Biochemist: Which surface of the target does the binder cover?

Structural biologist: A largely hydrophobic patch of helices and adjoining loops on a GntR family transcriptional regulator from Pseudomonadota. All structures and outcomes here are computational predictions, not assay results.

Biochemist: The binder is a nanobody, and numbering runs sequentially along each chain.

Target: MTGDARPIFRQIVDGIRKEIASGTLPTGSKLPSVRGLAMQLTINANTVAKAYNELTDLGLVESKKGLGLFVTQQQCTLSEEERTQKLEQATDDFINEIISLGFSHREIIEHVQGQLQTINKQDKER

Starting nanobody: EVQLVESGGGLVQAGESLRLSCAASGSSIAGLAAGWYRQPPGKQREGVAAITDFGLKIYAESVKGRFAISKANAKNTVYLQMNSLRPEDTAVYYCKVVKDSVHYWGQGTQVTVSS

In silico complex, binder last:
């Protein structure tokens, strides 16, 4: 929404997710340490740790002891049925969250298509 | 070893825009983290915007949606676009670059926003 005052940790999580999805951070890329990123951004290390914990819980990054934090393989190991169930659940959650906001069906579809096309376009340009 | 020189500050009226520039010399800033910080009169220095060595941008809540950080590697320059300026944005603005875990700061440029 306009005027989004999202916490800094949310900006970090969302930004890294986008960089991974676009391929700017490919599989195996090393991310700065918690302290290193906190230093780059001049923010509290706990904020970075919180963001990195969420990314780890999502399976997008993993810590390798003594080596640092790395982008994980982004391949799907789920069955087709499990993949479909996750897609349907995520779609239902999305619709439930936005249903009262007054967007037309067309506006919603165009917005989602635009976001997906942005991801595909970056992949082609790489 | 990295030298930073800020420019583009000045006196403006509320609602106007300014673009700050931070020209770097002594090293390329390609692939380096950078940021903008400000010190309002009588207050401690505070973070405004930052860009990581891999291109992630973050903003203080007070400036998100109004300010935009960017880095032009070909010009070895970091920018801060400041739109919809308010009197509370009045401060000395400092550029920072991080290289090899060392923080390099500019001398600062004054921004004054009158009502």
């Amino acid at each position: 929404m306009t005027g989004d005052a999202r916490p800094i940790f949310r900006q970090i999580v969302d930004g890294i997710r986008k960089e991974i999805a676009s391929g700017t951070l490919p599989t195996g890329s090393k991310l700065p340490s918690v302290r290193g990123l906190a230093m780059q951004l001049t923010i509290n290390a706990n904020t970075v740790a919180k963001a990195y914990n969420e990314l780890t819980d999502l399976g997008l990054v993993e810590s390798k002891k003594g080596l640092g934090l790395f982008v994980t393989q982004q391949q799907c190991t789920l069955s087709e049925e499990e993949r479909t169930q996750k897609l349907e659940q995520a779609t239902d959650d999305f619709i439930n969250e936005i249903i009262s906001l007054g967007f037309s069906h067309r506006e919603i579809i165009e917005h989602v298509q635009g976001q997906l096309q942005t991801i595909n376009k970056q992949d082609k340009e790489r | 070893e990295v030298q930073l020189v800020e420019s583009g500050g000045g006196l403006v009226q509320a609602g106007e825009s300014l673009r700050l520039s931070c020209a770097a010399s002594g090293s390329s800033i390609a692939g380096l983290a950078a940021g903008w910080y400000r010190q309002p009169p009588g207050k401690q220095r505070e973070g405004v915007a930052a860009i990581t060595d891999f291109g992630l941008k973050i903003y203080a809540e007070s400036v998100k949606g109004r300010f935009a950080i960017s880095k032009a590697n070909a010009k070895n320059t970091v920018y801060l676009q400041m739109n919809s300026l308010r009197p509370e944005d009045t401060a000395v603005y400092y550029c920072k670059v991080v290289k090899d875990s060392v923080h390099y700061w500019g001398q600062g440029t004054q921004v004054t926003v009158s009502s």

In CDR2, D53 lies against target Q40 and hydrogen-bonds to it through backbone and side chain. What does D53L do?

Structural biologist: It is predicted to be severely damaging, leaving no reliable pose. Leucine's side chain cannot hydrogen-bond, which probably matters beside a glutamine.

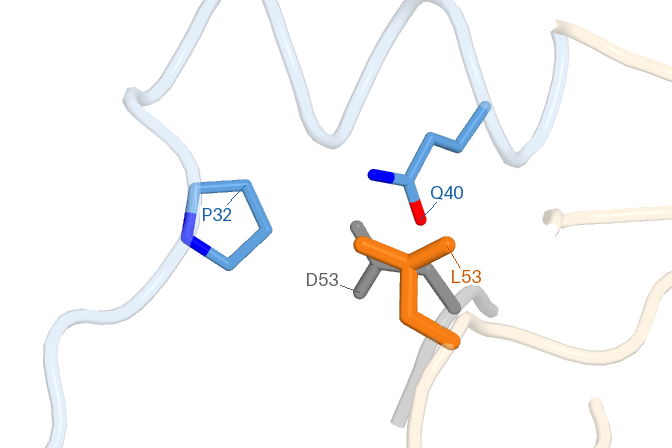
D53L overlaid on the earlier pose near target P32 and Q40, with the old side chain gray, the new orange and target residues blue. Dashes in these pictures mark polar contacts in a single prediction; only those that persist from model to model count as bonds in the text.

Biochemist: Binder L56 rests on target I12 and G15. What about L56G?

Structural biologist: The modelled interface deteriorates sharply, and placement becomes uncertain. A glycine in the target helix leaves room that leucine presumably fills and another glycine cannot.

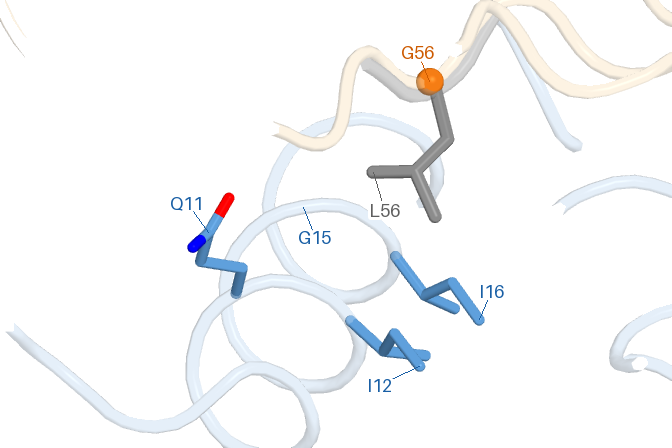
L56G overlaid on the earlier pose near target I12, G15 and I16.

Biochemist: And a larger residue against I12 and G15, with L56Y?

Structural biologist: That is predicted to impair binding greatly, again without a dependable pose. The rigid ring may not fit there.

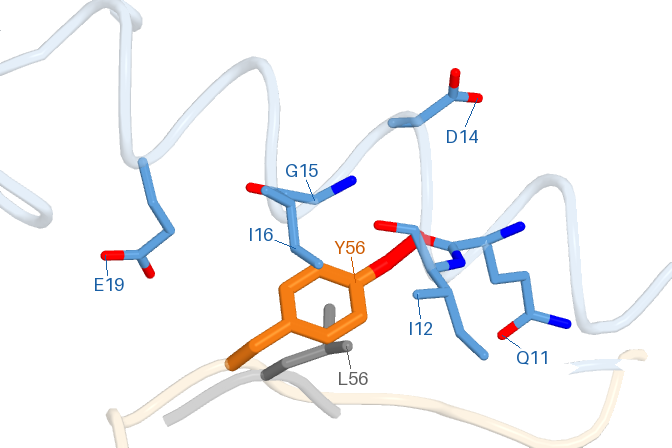
L56Y beside target I12, G15, I16 and E19.

Biochemist: Binder F54 nestles among target I16, L25, L31 and P32. Suppose F54L accompanies L56Y?

Structural biologist: The candidate is predicted to be far worse, with no settled pose. L56Y does that alone, so we learn little about F54L.

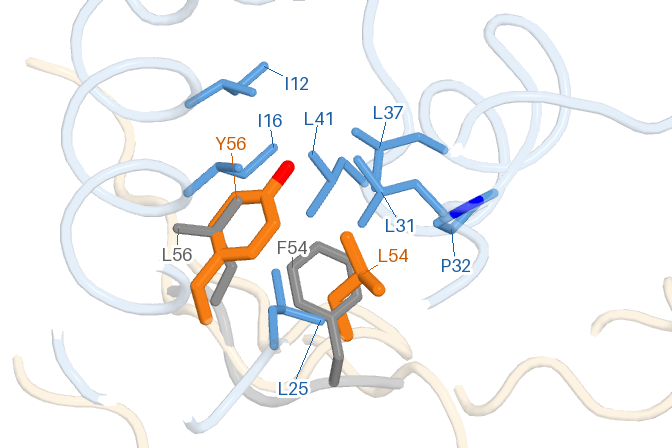
F54L and L56Y overlaid on the earlier pose near target I12, I16, L25 and L31.

Biochemist: Then F54L by itself, in that same pocket?

Structural biologist: It is predicted to be very damaging, and the binder finds no convincing position. Leucine is hydrophobic too, but probably lacks the breadth to span the pocket.

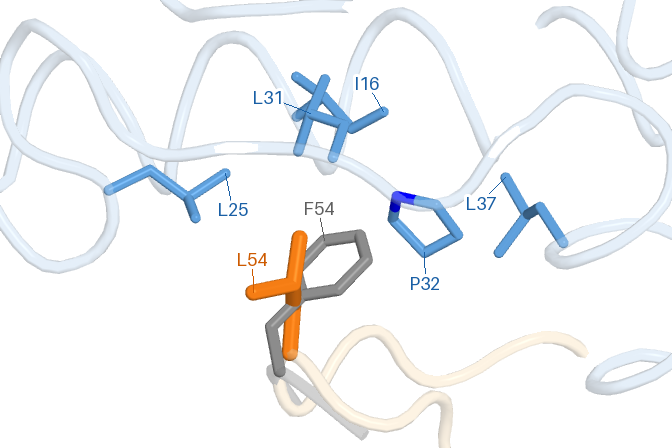
F54L overlaid on the earlier pose near target I16, L25, L31 and P32.

Biochemist: D53F with F54D swaps the residue facing target Q40 and the one in the pocket. What happens?

Structural biologist: The modelled interface deteriorates drastically, with no trustworthy pose. The swap would bury a charge among hydrophobic residues and deny Q40 a polar partner, and either could be responsible.

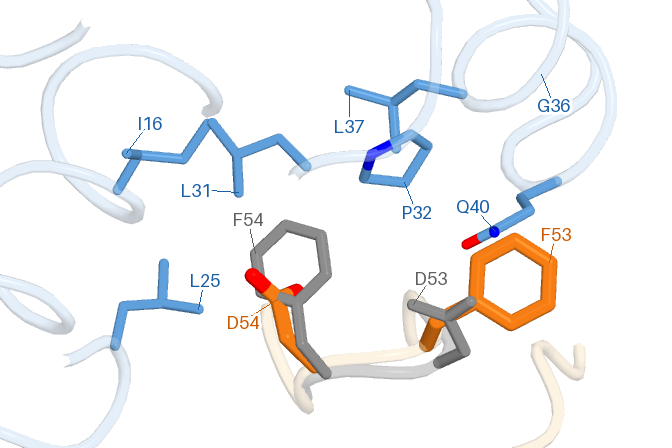
D53F and F54D overlaid on the earlier pose near target I16, L31, P32 and Q40.

Biochemist: In CDR3, H103 touches target M39. How does H103W compare with the starting design?

Structural biologist: It is predicted to improve binding, and this becomes the best design so far. Tryptophan packs against target M39 and T42 and hydrogen-bonds to the M39 backbone, so the larger ring seems to offer both surface and a well-placed donor. Binder I58 also gains contact with target I12, and binder K96 bonds to the target's Q40 backbone.

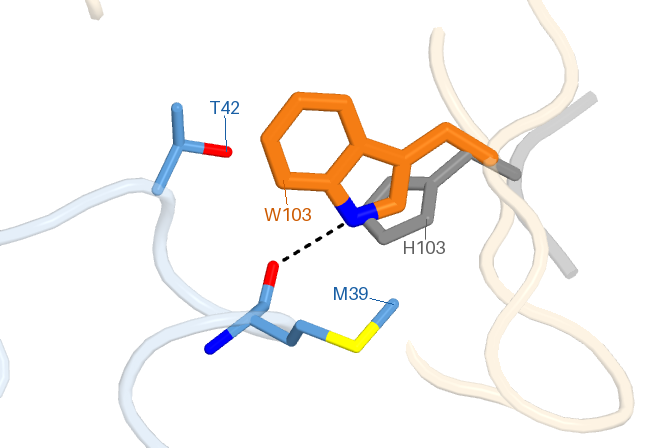
H103W beside target M39 and T42.

Biochemist: Binder I58 now contacts target I8, Q11, I12 and L41, while W103 covers M39 and T42. What of I58F with W103A?

Structural biologist: The pair is predicted to impair binding. Phenylalanine misses I8, and alanine only grazes M39, without the hydrogen bond. Binder V98 gains contact with M39, but binder S101 loses it and T52 leaves target L41. Neither mutation can be blamed separately.

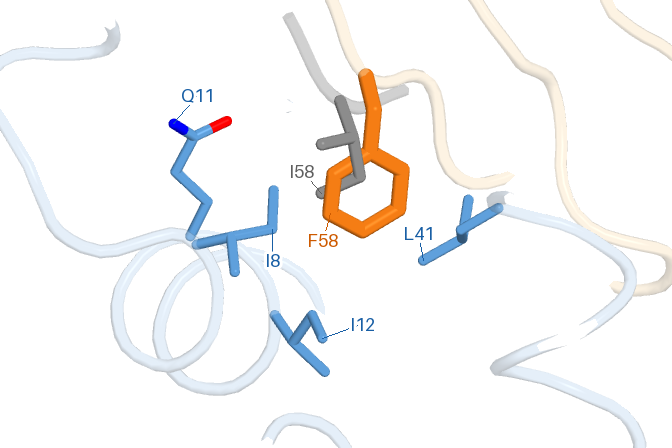
I58F beside target I8, Q11, I12 and L41.

Biochemist: Would the isomer do for the leucine on target I12 and G15, as in L56I?

Structural biologist: The modelled interface deteriorates. Isoleucine meets target G15, I16 and E19, but both it and binder I58 lose I12. Branching nearer the backbone may shift the packing, so shape seems to matter as well as size.

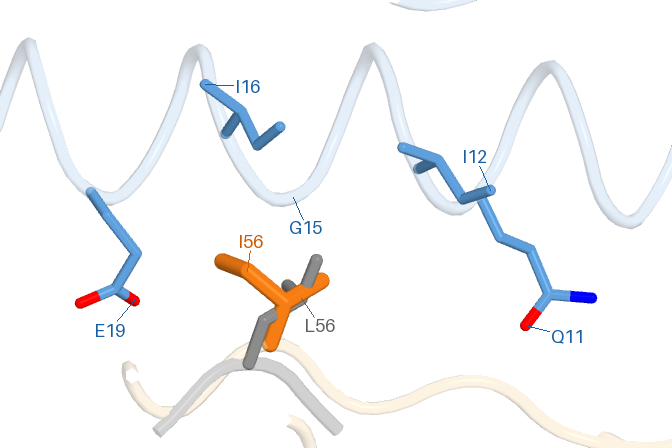
L56I beside target I12, G15, I16 and E19.

Biochemist: Back at the aspartate bonded to target Q40, what does D53S do?

Structural biologist: It is predicted to be advantageous, and joins W103 in the best design so far. Serine gives up the packing but keeps the backbone and side-chain hydrogen bonds, perhaps more cheaply without a charge to desolvate. A close approach between positively charged binder K64 and target R6 also disappears in this model.

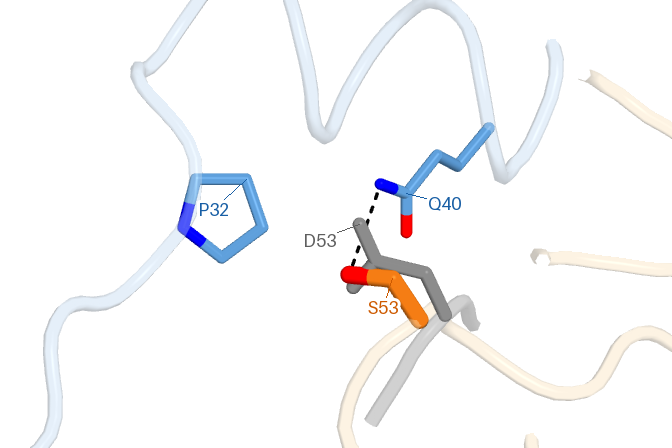
D53S beside target P32 and Q40.

Biochemist: With S53 bonded to target Q40 and binder S101 touching M39, how do S53G and S101N fare together?

Structural biologist: They are predicted to impair binding severely. Asparagine still touches M39, but glycine loses the bonds to Q40. Binder F54, I58 and K96 also shed contacts, and K64 nears target R6 again. I suspect the glycine, though this candidate cannot isolate it.

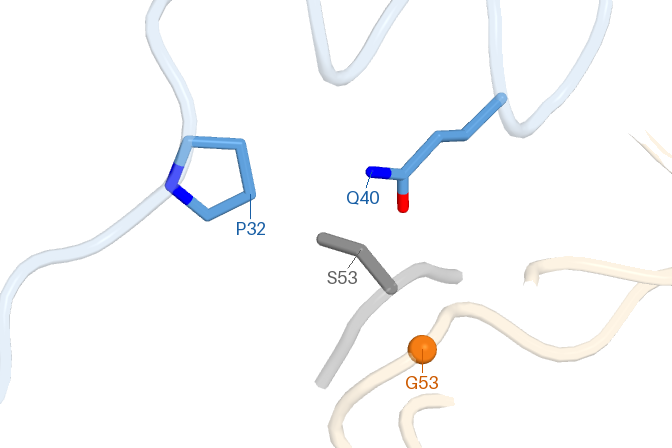
S53G beside target P32 and Q40.

Biochemist: F54's pocket now includes target L37, and binder K57 only brushes target Q11. What about F54W with K57F?

Structural biologist: The modelled interface deteriorates badly, and no clear pose emerges. Tryptophan may overfill the pocket, but K57F could contribute too.

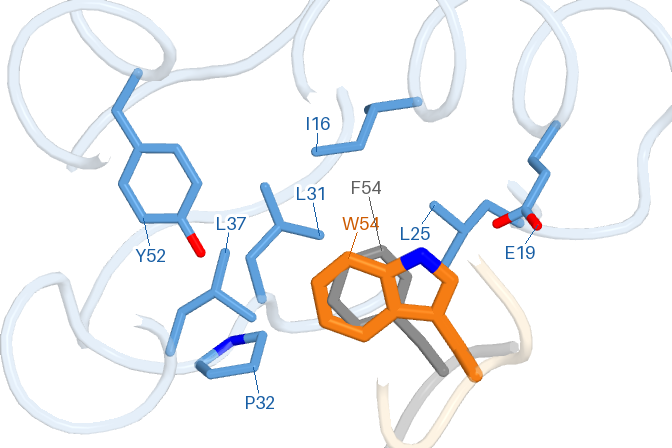
F54W among target I16, L25, L31, P32 and L37.

Biochemist: And S101R alone, where serine touches target M39?

Structural biologist: It is predicted to be damaging. Arginine keeps that contact and binder V98 gains one with M39, so the contacts don't explain the decline.

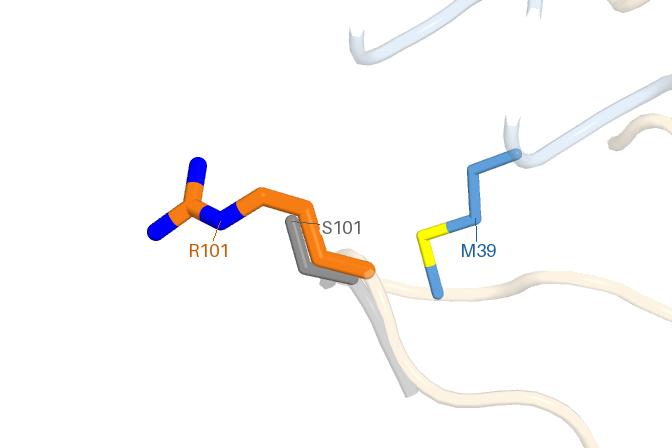
S101R beside target M39.

Biochemist: Binder V102 hardly reaches target M39. What does V102L change?

Structural biologist: It is predicted to be tolerated, with essentially no change, so valine stays. Leucine is just as peripheral to M39.

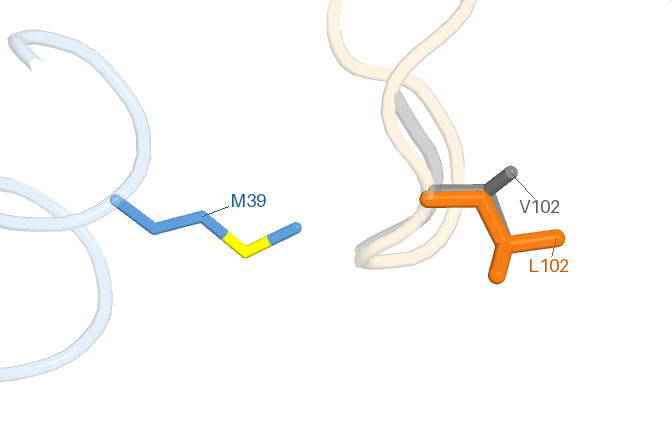
V102L near target M39.

Biochemist: Binder A34, in CDR1, has no consistent target contact, and V98 only skims target M39 and Q40. What about A34V with V98T?

Structural biologist: The modelled interface improves, and both mutations enter the best design so far. The contacts stay the same and offer no explanation. Better support of the binder's loops is conceivable, but neither mutation can be credited alone.

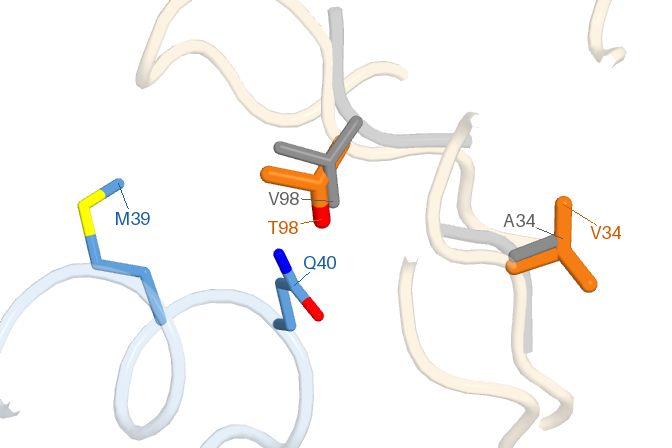
A34V and V98T with target M39 and Q40.

Biochemist: Binder T52 sits against target L37 and L41. How does T52L fare?

Structural biologist: It is predicted to impair binding substantially. Leucine touches the same residues, so the cause is unclear; it may be too bulky, or the loop may need threonine's hydroxyl.

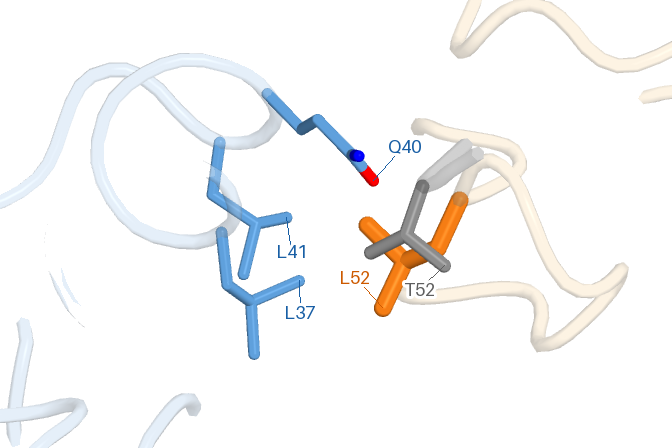
T52L beside target L37, Q40 and L41.

Biochemist: And I58M, where isoleucine contacts target I8, Q11, I12 and L41?

Structural biologist: The prediction is that it is highly damaging. Methionine misses I8, as phenylalanine does, and binder L56 loses a contact it has by now with target E19. Isoleucine's compact branch probably fits this spot better.

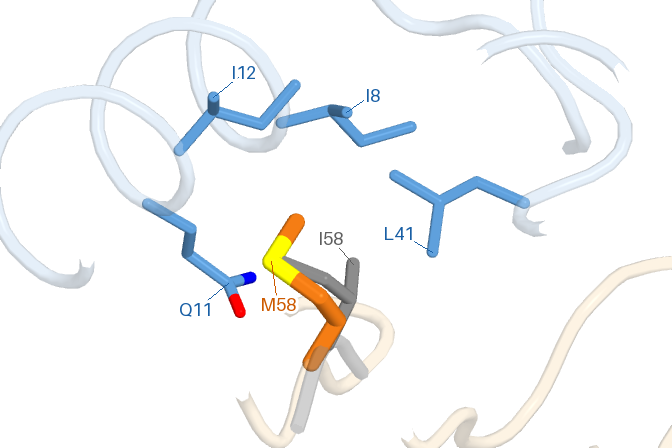
I58M beside target I8, Q11, I12 and L41.

Biochemist: What if S53D and S101G replace the serines facing target Q40 and M39?

Structural biologist: The modelled interface deteriorates steeply. Aspartate keeps the hydrogen bonds and packs against Q40, while glycine nearly loses M39. Since the earlier comparison favors serine at 53, both mutations may contribute.

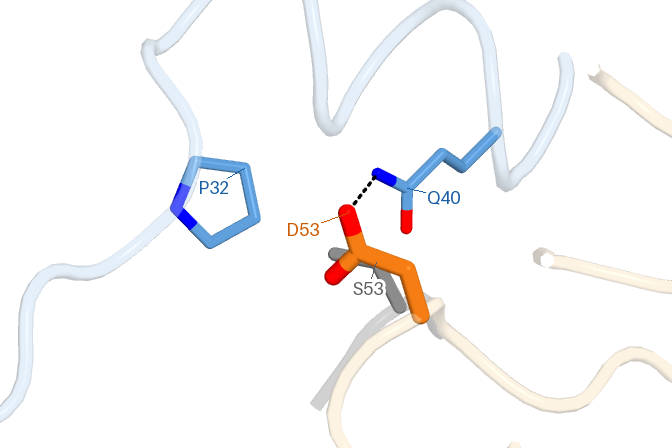
S53D beside target P32 and Q40.

Biochemist: Which design is best overall?

Structural biologist: The one carrying A34V, D53S, V98T and H103W. It is predicted to bind far better than the start, with a confidently modelled interface, although binder K64 again lies near target R6.

Final nanobody: EVQLVESGGGLVQAGESLRLSCAASGSSIAGLAVGWYRQPPGKQREGVAAITSFGLKIYAESVKGRFAISKANAKNTVYLQMNSLRPEDTAVYYCKVTKDSVWYWGQGTQVTVSS

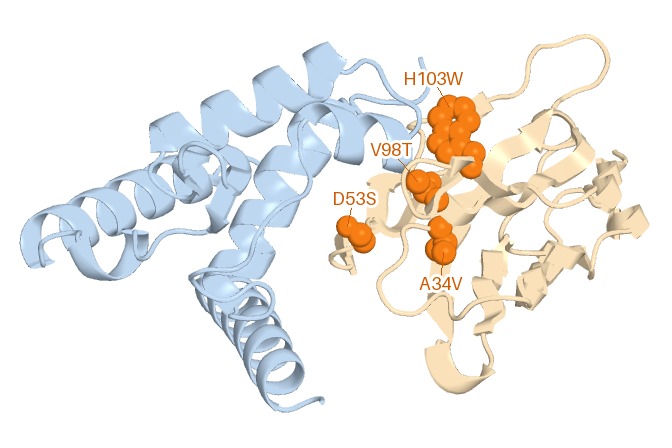
The final complex, with the target pale blue, the binder pale orange and side chains that differ from the start as orange spheres.

Biochemist: So what does this target want from a binder?

Structural biologist: The predictions favor closely fitted side chains in CDR2: phenylalanine at 54 in the pocket of target I16, L25, L31, P32 and L37, leucine at 56 over G15, isoleucine at 58 reaching I8, and threonine at 52 against L37 and L41. They favor a small, neutral hydrogen-bonding residue at 53 for target Q40, and in CDR3, tryptophan at 103 and serine at 101 around target M39. V34 and T98 are favored as a pair. Hydrogen bonds from binder Y37 and K96 to target T42, and from the Y59 backbone to target Q11, complete the modelled interface, though no candidate varies those residues.

The predictions argue against losing the polar side chain at 53, putting arginine at 101, or reshaping 52, 54, 56 and 58, even with another hydrophobic residue.